Side-chain swaps in a minibinder for Cys-tRNA(Pro)/Cys-tRNA(Cys) deacylase

The target is Cys-tRNA(Pro)/Cys-tRNA(Cys) deacylase: MAEFKTNVMRMLDKEKVPYTPHTYDHGDGAIDGASVAAKMGQDPARVFKTLVTQGAGKSYFVFVVPVLAELDLKKAAKSVGEKSVAMLHVADINKVTGYVRGGCSPLGMKKAYRTVFDRSALAGASIIVSGGRIGYQIELAPEELIRLARADTADIICG

The starting binder is: QIERIFRRYLRRFRRARRKLRRLARRARGGNQYESFRSPREVIRYFAAYYMRQGAREIRSPAERREFERLFREAARRAFSRRDGEDQ

All structures and binding changes here are predicted by a computational model, not measured.

What does Y49I do in the binder's second helix? It scores above the start and becomes the running best. The tyrosine hydrogen-bonds to target D43 and rests against P44, whereas isoleucine lies against target G41 and Q42. A compact, branched side chain may fit this loop well enough to outweigh the lost bond.

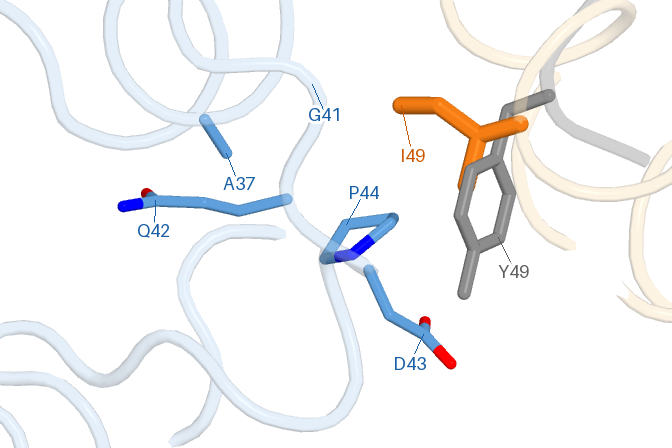
Y49I near target G41 to P44, with the old side chain gray, the new one orange and target residues blue. Dashes in these pictures mark polar contacts in a single prediction; some don't hold up in repeat predictions, and the text doesn't count them.

How does K19Q/V42I fare? The mutant ranks better, and both swaps are carried forward. In the first helix, glutamine touches target L68 as lysine did. In the second, isoleucine keeps valine's contacts with target S35 and A38 and also reaches A34. Fuller coverage of this small-residue helix may help, though neither swap is tested alone.

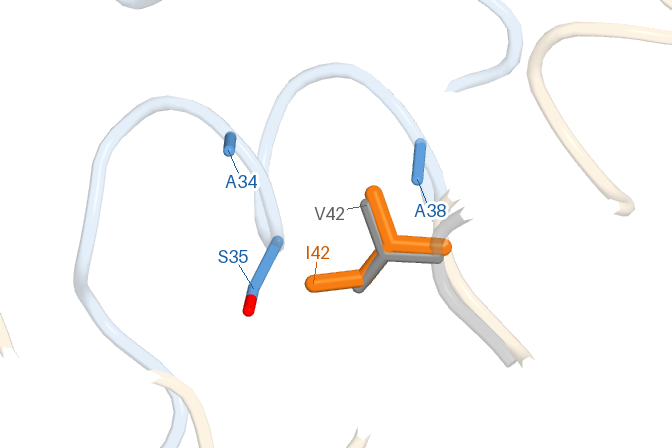
V42I beside target A34, S35 and A38.

What happens with F46W/I49H? It scores far below the running best. Tryptophan trades target A37 for A34, while histidine hydrogen-bonds to the backbone of target G41 but leaves Q42. Binder Y50 also loses its hold on target D43 and P44, suggesting that the new rings disturb their neighbor.

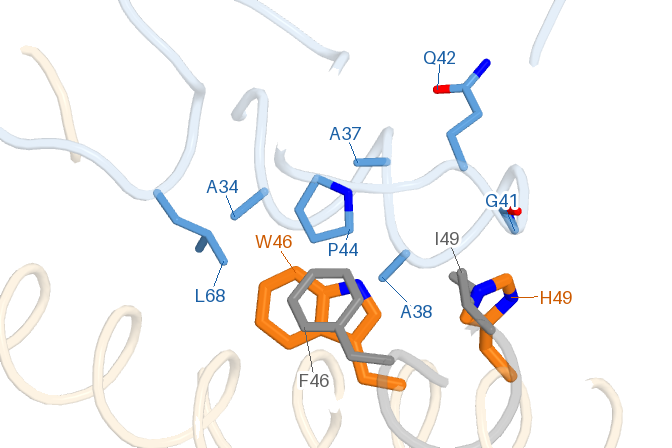
F46W and I49H among target A34, A37, A38, G41, Q42, P44 and L68.

And Y50W, in the second helix? The calculation disfavors it. Tyrosine touches target D43 and P44 and hydrogen-bonds to D43, but tryptophan retains only P44. Binder Q53 loses its bond to D43 too. The tyrosine hydroxyl seems better placed for this carboxylate.

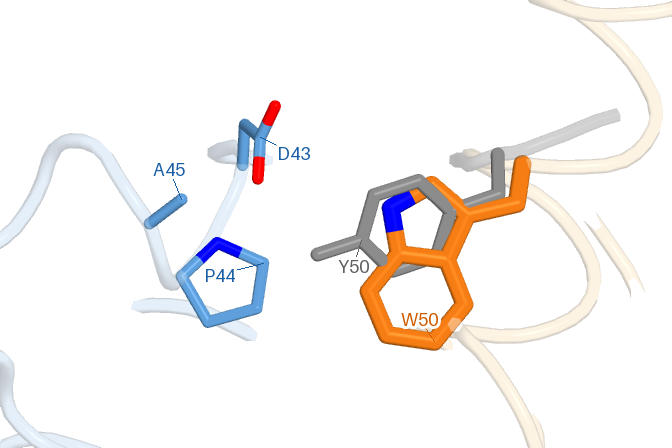
Y50W near target D43, P44 and A45.

Where does L20Y/R37S/I42H rank? It ranks far worse. Tyrosine keeps target L68, reaches A34 and hydrogen-bonds to S35. Binder loop residue 37 goes from marginal contact to nothing steady, and histidine gives up target A34, as does binder F36. A polar ring may suit the alanine-rich surface poorly, but the swaps cannot be separated.

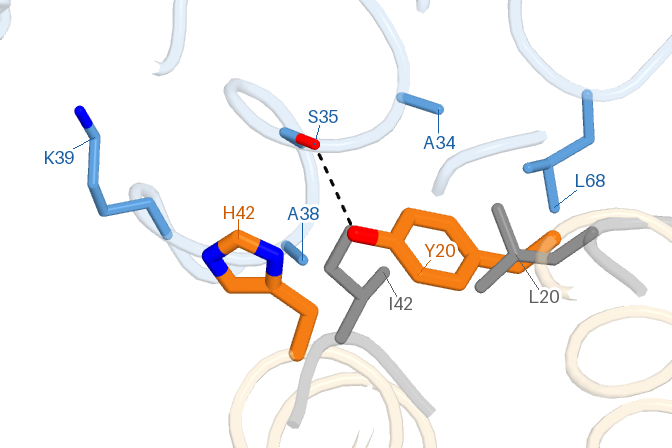
I42H and L20Y with target A34, S35, A38, K39 and L68.

What about A16V/L20V, both in the first helix? This pair is computed to be highly unfavorable. Alanine only grazes target P44 and L68, and both valines now touch L68. Yet binder I42, F46 and I49 lose target A38, L68 and Q42, respectively, as though the second helix had been shifted.

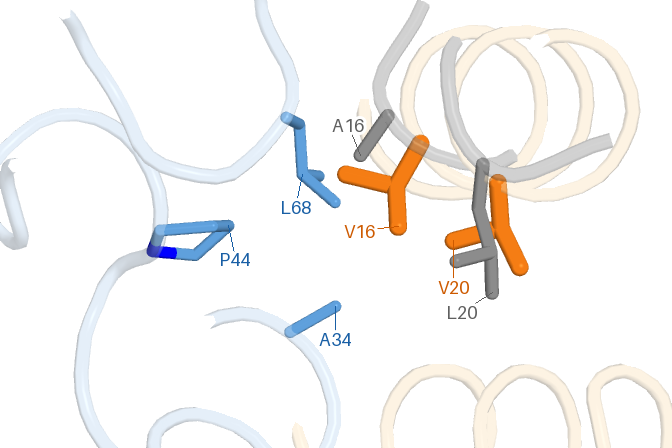
A16V and L20V near target A34, P44 and L68.

How does the model judge S35K/I42L/Y50W? It scores below the running best. Binder loop residue 35 stays at the fringe of target D32 and R101. Leucine keeps target A34 but loses S35 and A38, hinting that shape matters as well as hydrophobicity. Tryptophan does hydrogen-bond to target D43 here, though it does not nestle against it as tyrosine does.

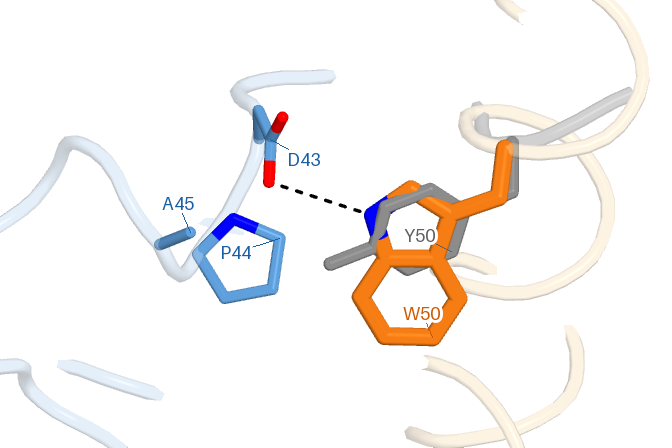
Y50W in this mutant, beside target D43, P44 and A45.

What comes of R37Q/I49S/Y50K? By the model, it is much less likely to bind. Glutamine finds no steady partner, serine only skims target A38 and G41, and lysine drops tyrosine's contacts with target D43 and P44. The positive charge makes no salt bridge to D43, and the lost packing plausibly explains the fall.

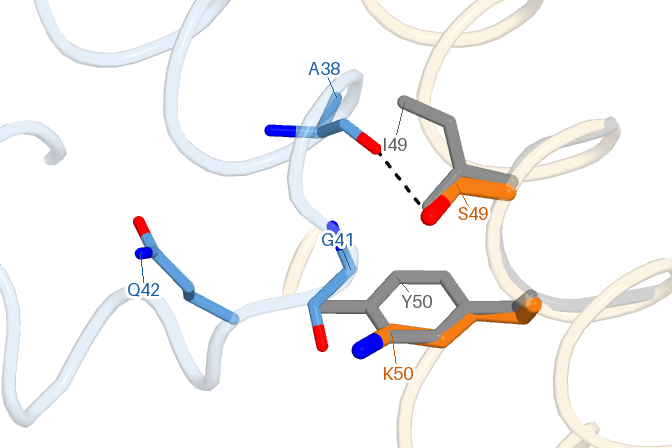
I49S and Y50K near target A38, G41 and Q42, with the old binder laid onto the new pose.

What is the effect of Y50V/Q53A? The calculation strongly disfavors it. Both original side chains hydrogen-bond to target D43, and neither replacement keeps steady contact with the target. Short, nonpolar groups cannot donate those bonds, and the ring against target P44 is gone too.

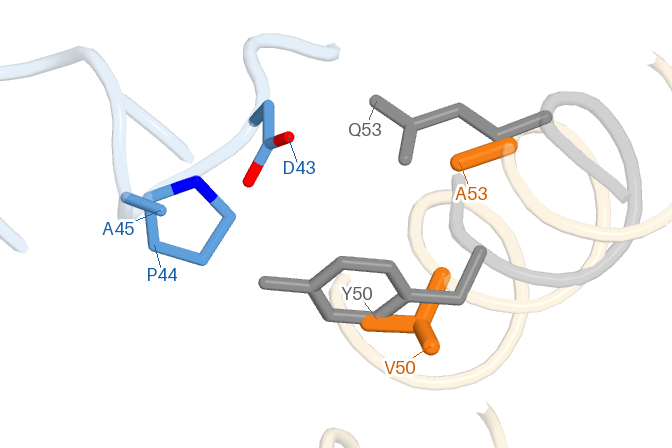
Y50V and Q53A near target D43, P44 and A45.

How does Q19R/Y33F/I49A compare? It ranks far below the running best. Arginine still touches target L68, and binder loop residue 33, previously without a steady partner, merely brushes target R101. Alanine loses target G41 and Q42, while binder Y50 and Q53 let go of D43. Too little bulk at 49 is a possible cause.

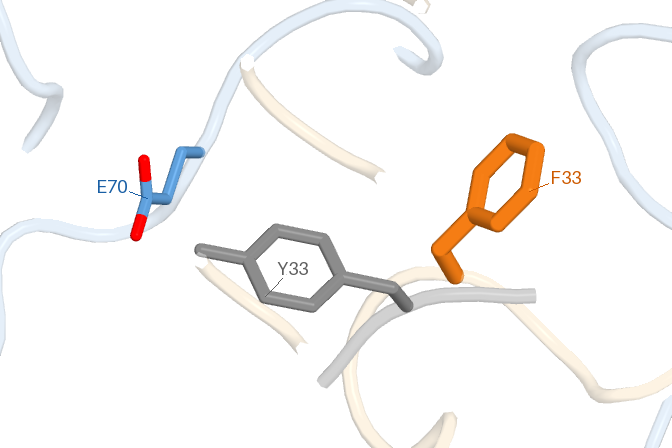
Y33F with target E70.

What does L20F/F46L bring? It scores about level, so the running best stands. Phenylalanine at 20 maintains contact with target L68. Leucine at 46 keeps target P44 but loses A37, A38 and L68. Binder Y45 gains contacts with target A37, G41 and the Q42 backbone, which may compensate.

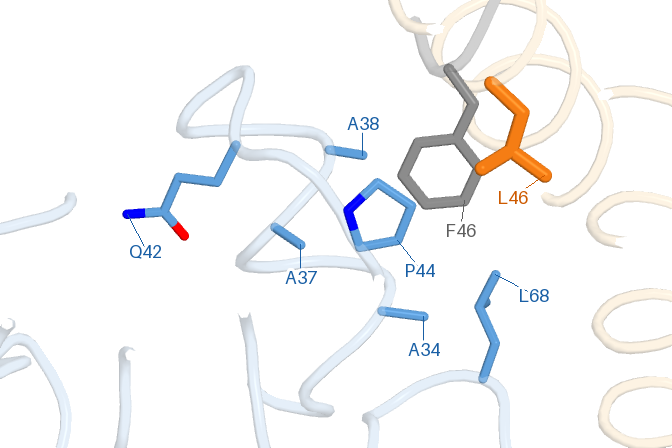
F46L among target A34, A37, A38, Q42, P44 and L68.

What does F46W do alone? It is computed to be very unfavorable. Tryptophan holds target A38 and P44 but loses A37 and L68, and binder I49, Y50 and Q53 lose contacts with target Q42 or D43. The larger ring appears too bulky here and could account for much of the F46W/I49H result.

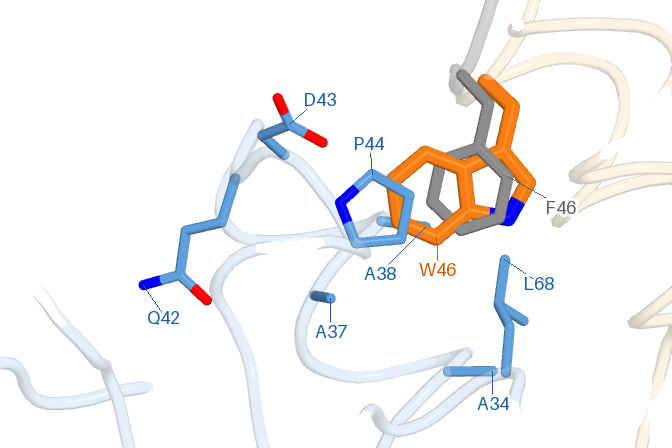
F46W with target A34, A37, A38, Q42, D43, P44 and L68.

Where does N31A/R44A/Y45G land? It ranks far worse, and the model cannot place the binder reliably. Of the original residues, only Y45 has a steady partner, target A38. With no trustworthy new contacts to compare, the cause is unclear.

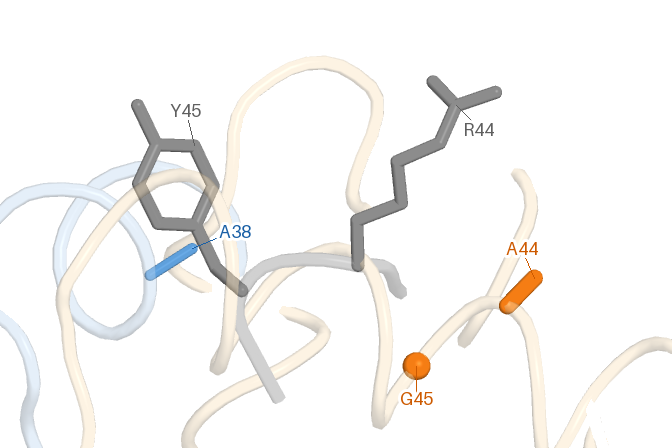
Y45G and R44A near target A38, with the mutant laid onto the earlier design's pose.

What about F67Y, in the third helix? It ranks about the same and is not kept. Neither ring makes steady contact with the target, so the added hydroxyl probably has little to act on.

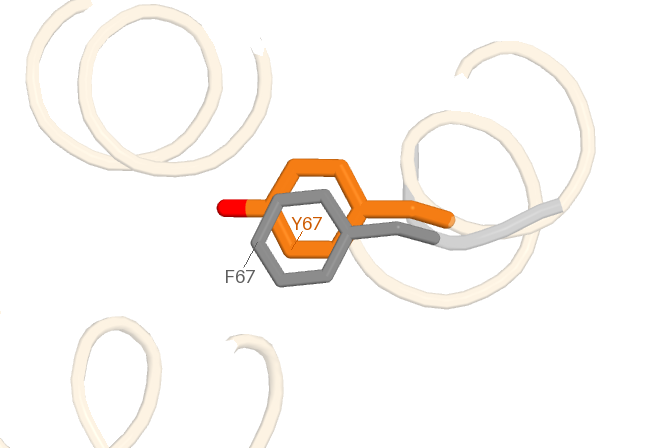
F67Y, with no target residue close enough to be drawn.

How does L23F/E34K/F46Y score? It falls far below the running best, and its position on the target is uncertain. Before the swaps, binder L23 and F46 both touch target L68, while E34 just grazes target R101. Enlarging both partners of L68 may crowd the site, but no reliable structure confirms this.

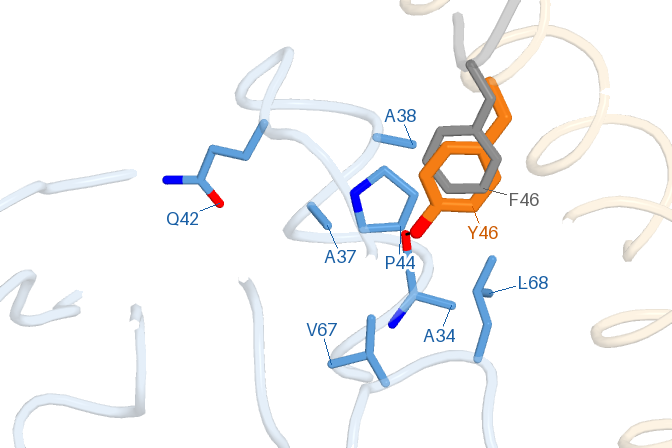
F46Y with target A34, A37, A38, Q42, P44, V67 and L68.

And A16V by itself? It is strongly disfavored by the calculation. Valine makes firmer contact with target L68 than alanine does, but binder L20 and F46 lose L68, and I42 loses target A38. The added bulk seems to displace more useful contacts, which may also explain A16V/L20V.

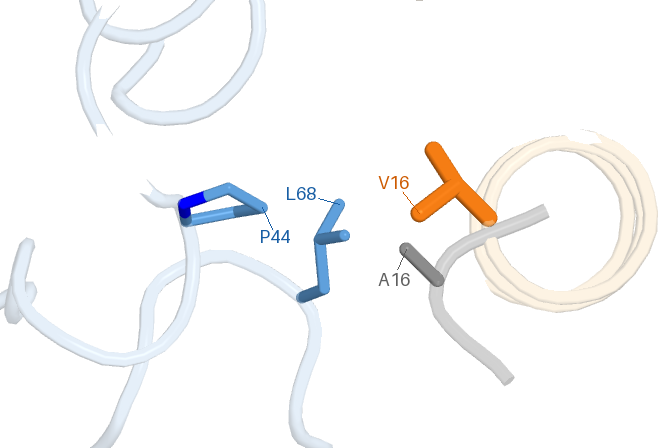
A16V beside target P44 and L68.

What is the result of I43L/Y45G/I49T? It scores above the running best and replaces it. Binder residue 43 has no steady target contact either way, and glycine at 45 all but gives up target A38. Threonine, branched like isoleucine, preserves the contacts with target G41 and Q42, while binder Q53 loses its bond to D43. The contacts do not explain the gain, but Y45G is evidently tolerated in this combination.

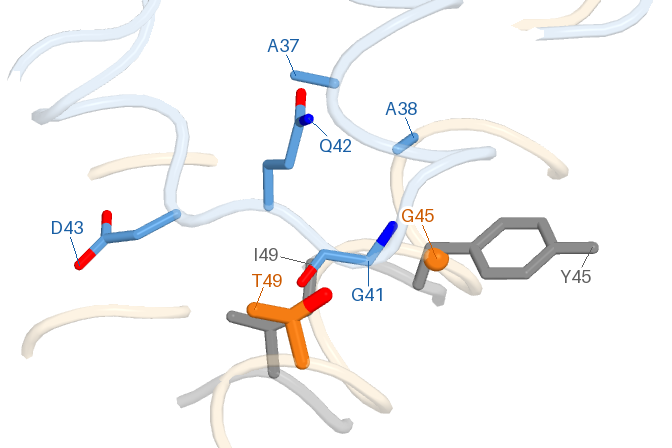
I49T and Y45G near target A37, A38, G41, Q42 and D43.

This mutant is the best overall, ranking far better than the start with a confidently predicted interface. It carries K19Q, V42I, I43L, Y45G and Y49T: QIERIFRRYLRRFRRARRQLRRLARRARGGNQYESFRSPREILRGFAATYMRQGAREIRSPAERREFERLFREAARRAFSRRDGEDQ

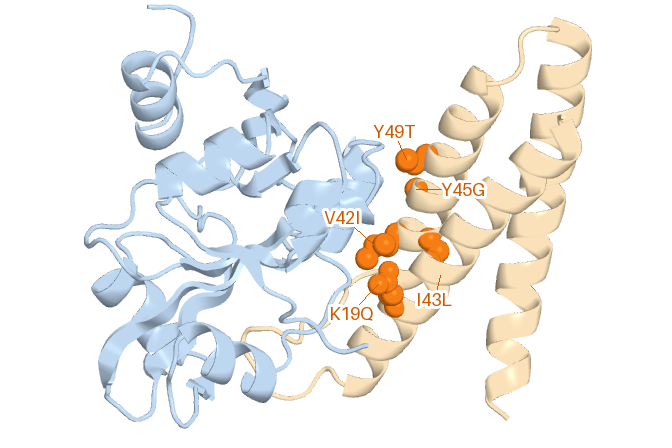
The final complex, with the target pale blue, the binder pale orange and side chains that differ from the start as orange spheres.

The predictions favor a close, largely nonpolar fit over target A34 to A38, P44 and L68. Isoleucine at binder 42 covers the target helix, and phenylalanine at 46 spans from that helix to P44 and L68, although leucine is tolerated at 46 alongside L20F. Binder Q19, L20 and L23 gather around L68, with a small alanine at 16 leaving them room.

At the polar edge, the model prefers a compact, branched isoleucine or threonine at binder 49 against target G41 and Q42, and tyrosine at 50 to bond with D43 and cover P44. Binder R26 forms a salt bridge with target E70, and the loop from 31 to 36 adds contacts, though their value is not isolated. The clearest swaps to avoid are A16V, F46W and Y50W. Mutants with serine, alanine or histidine at 49, or leucine or histidine at 42, also rank worse, but always carry other swaps.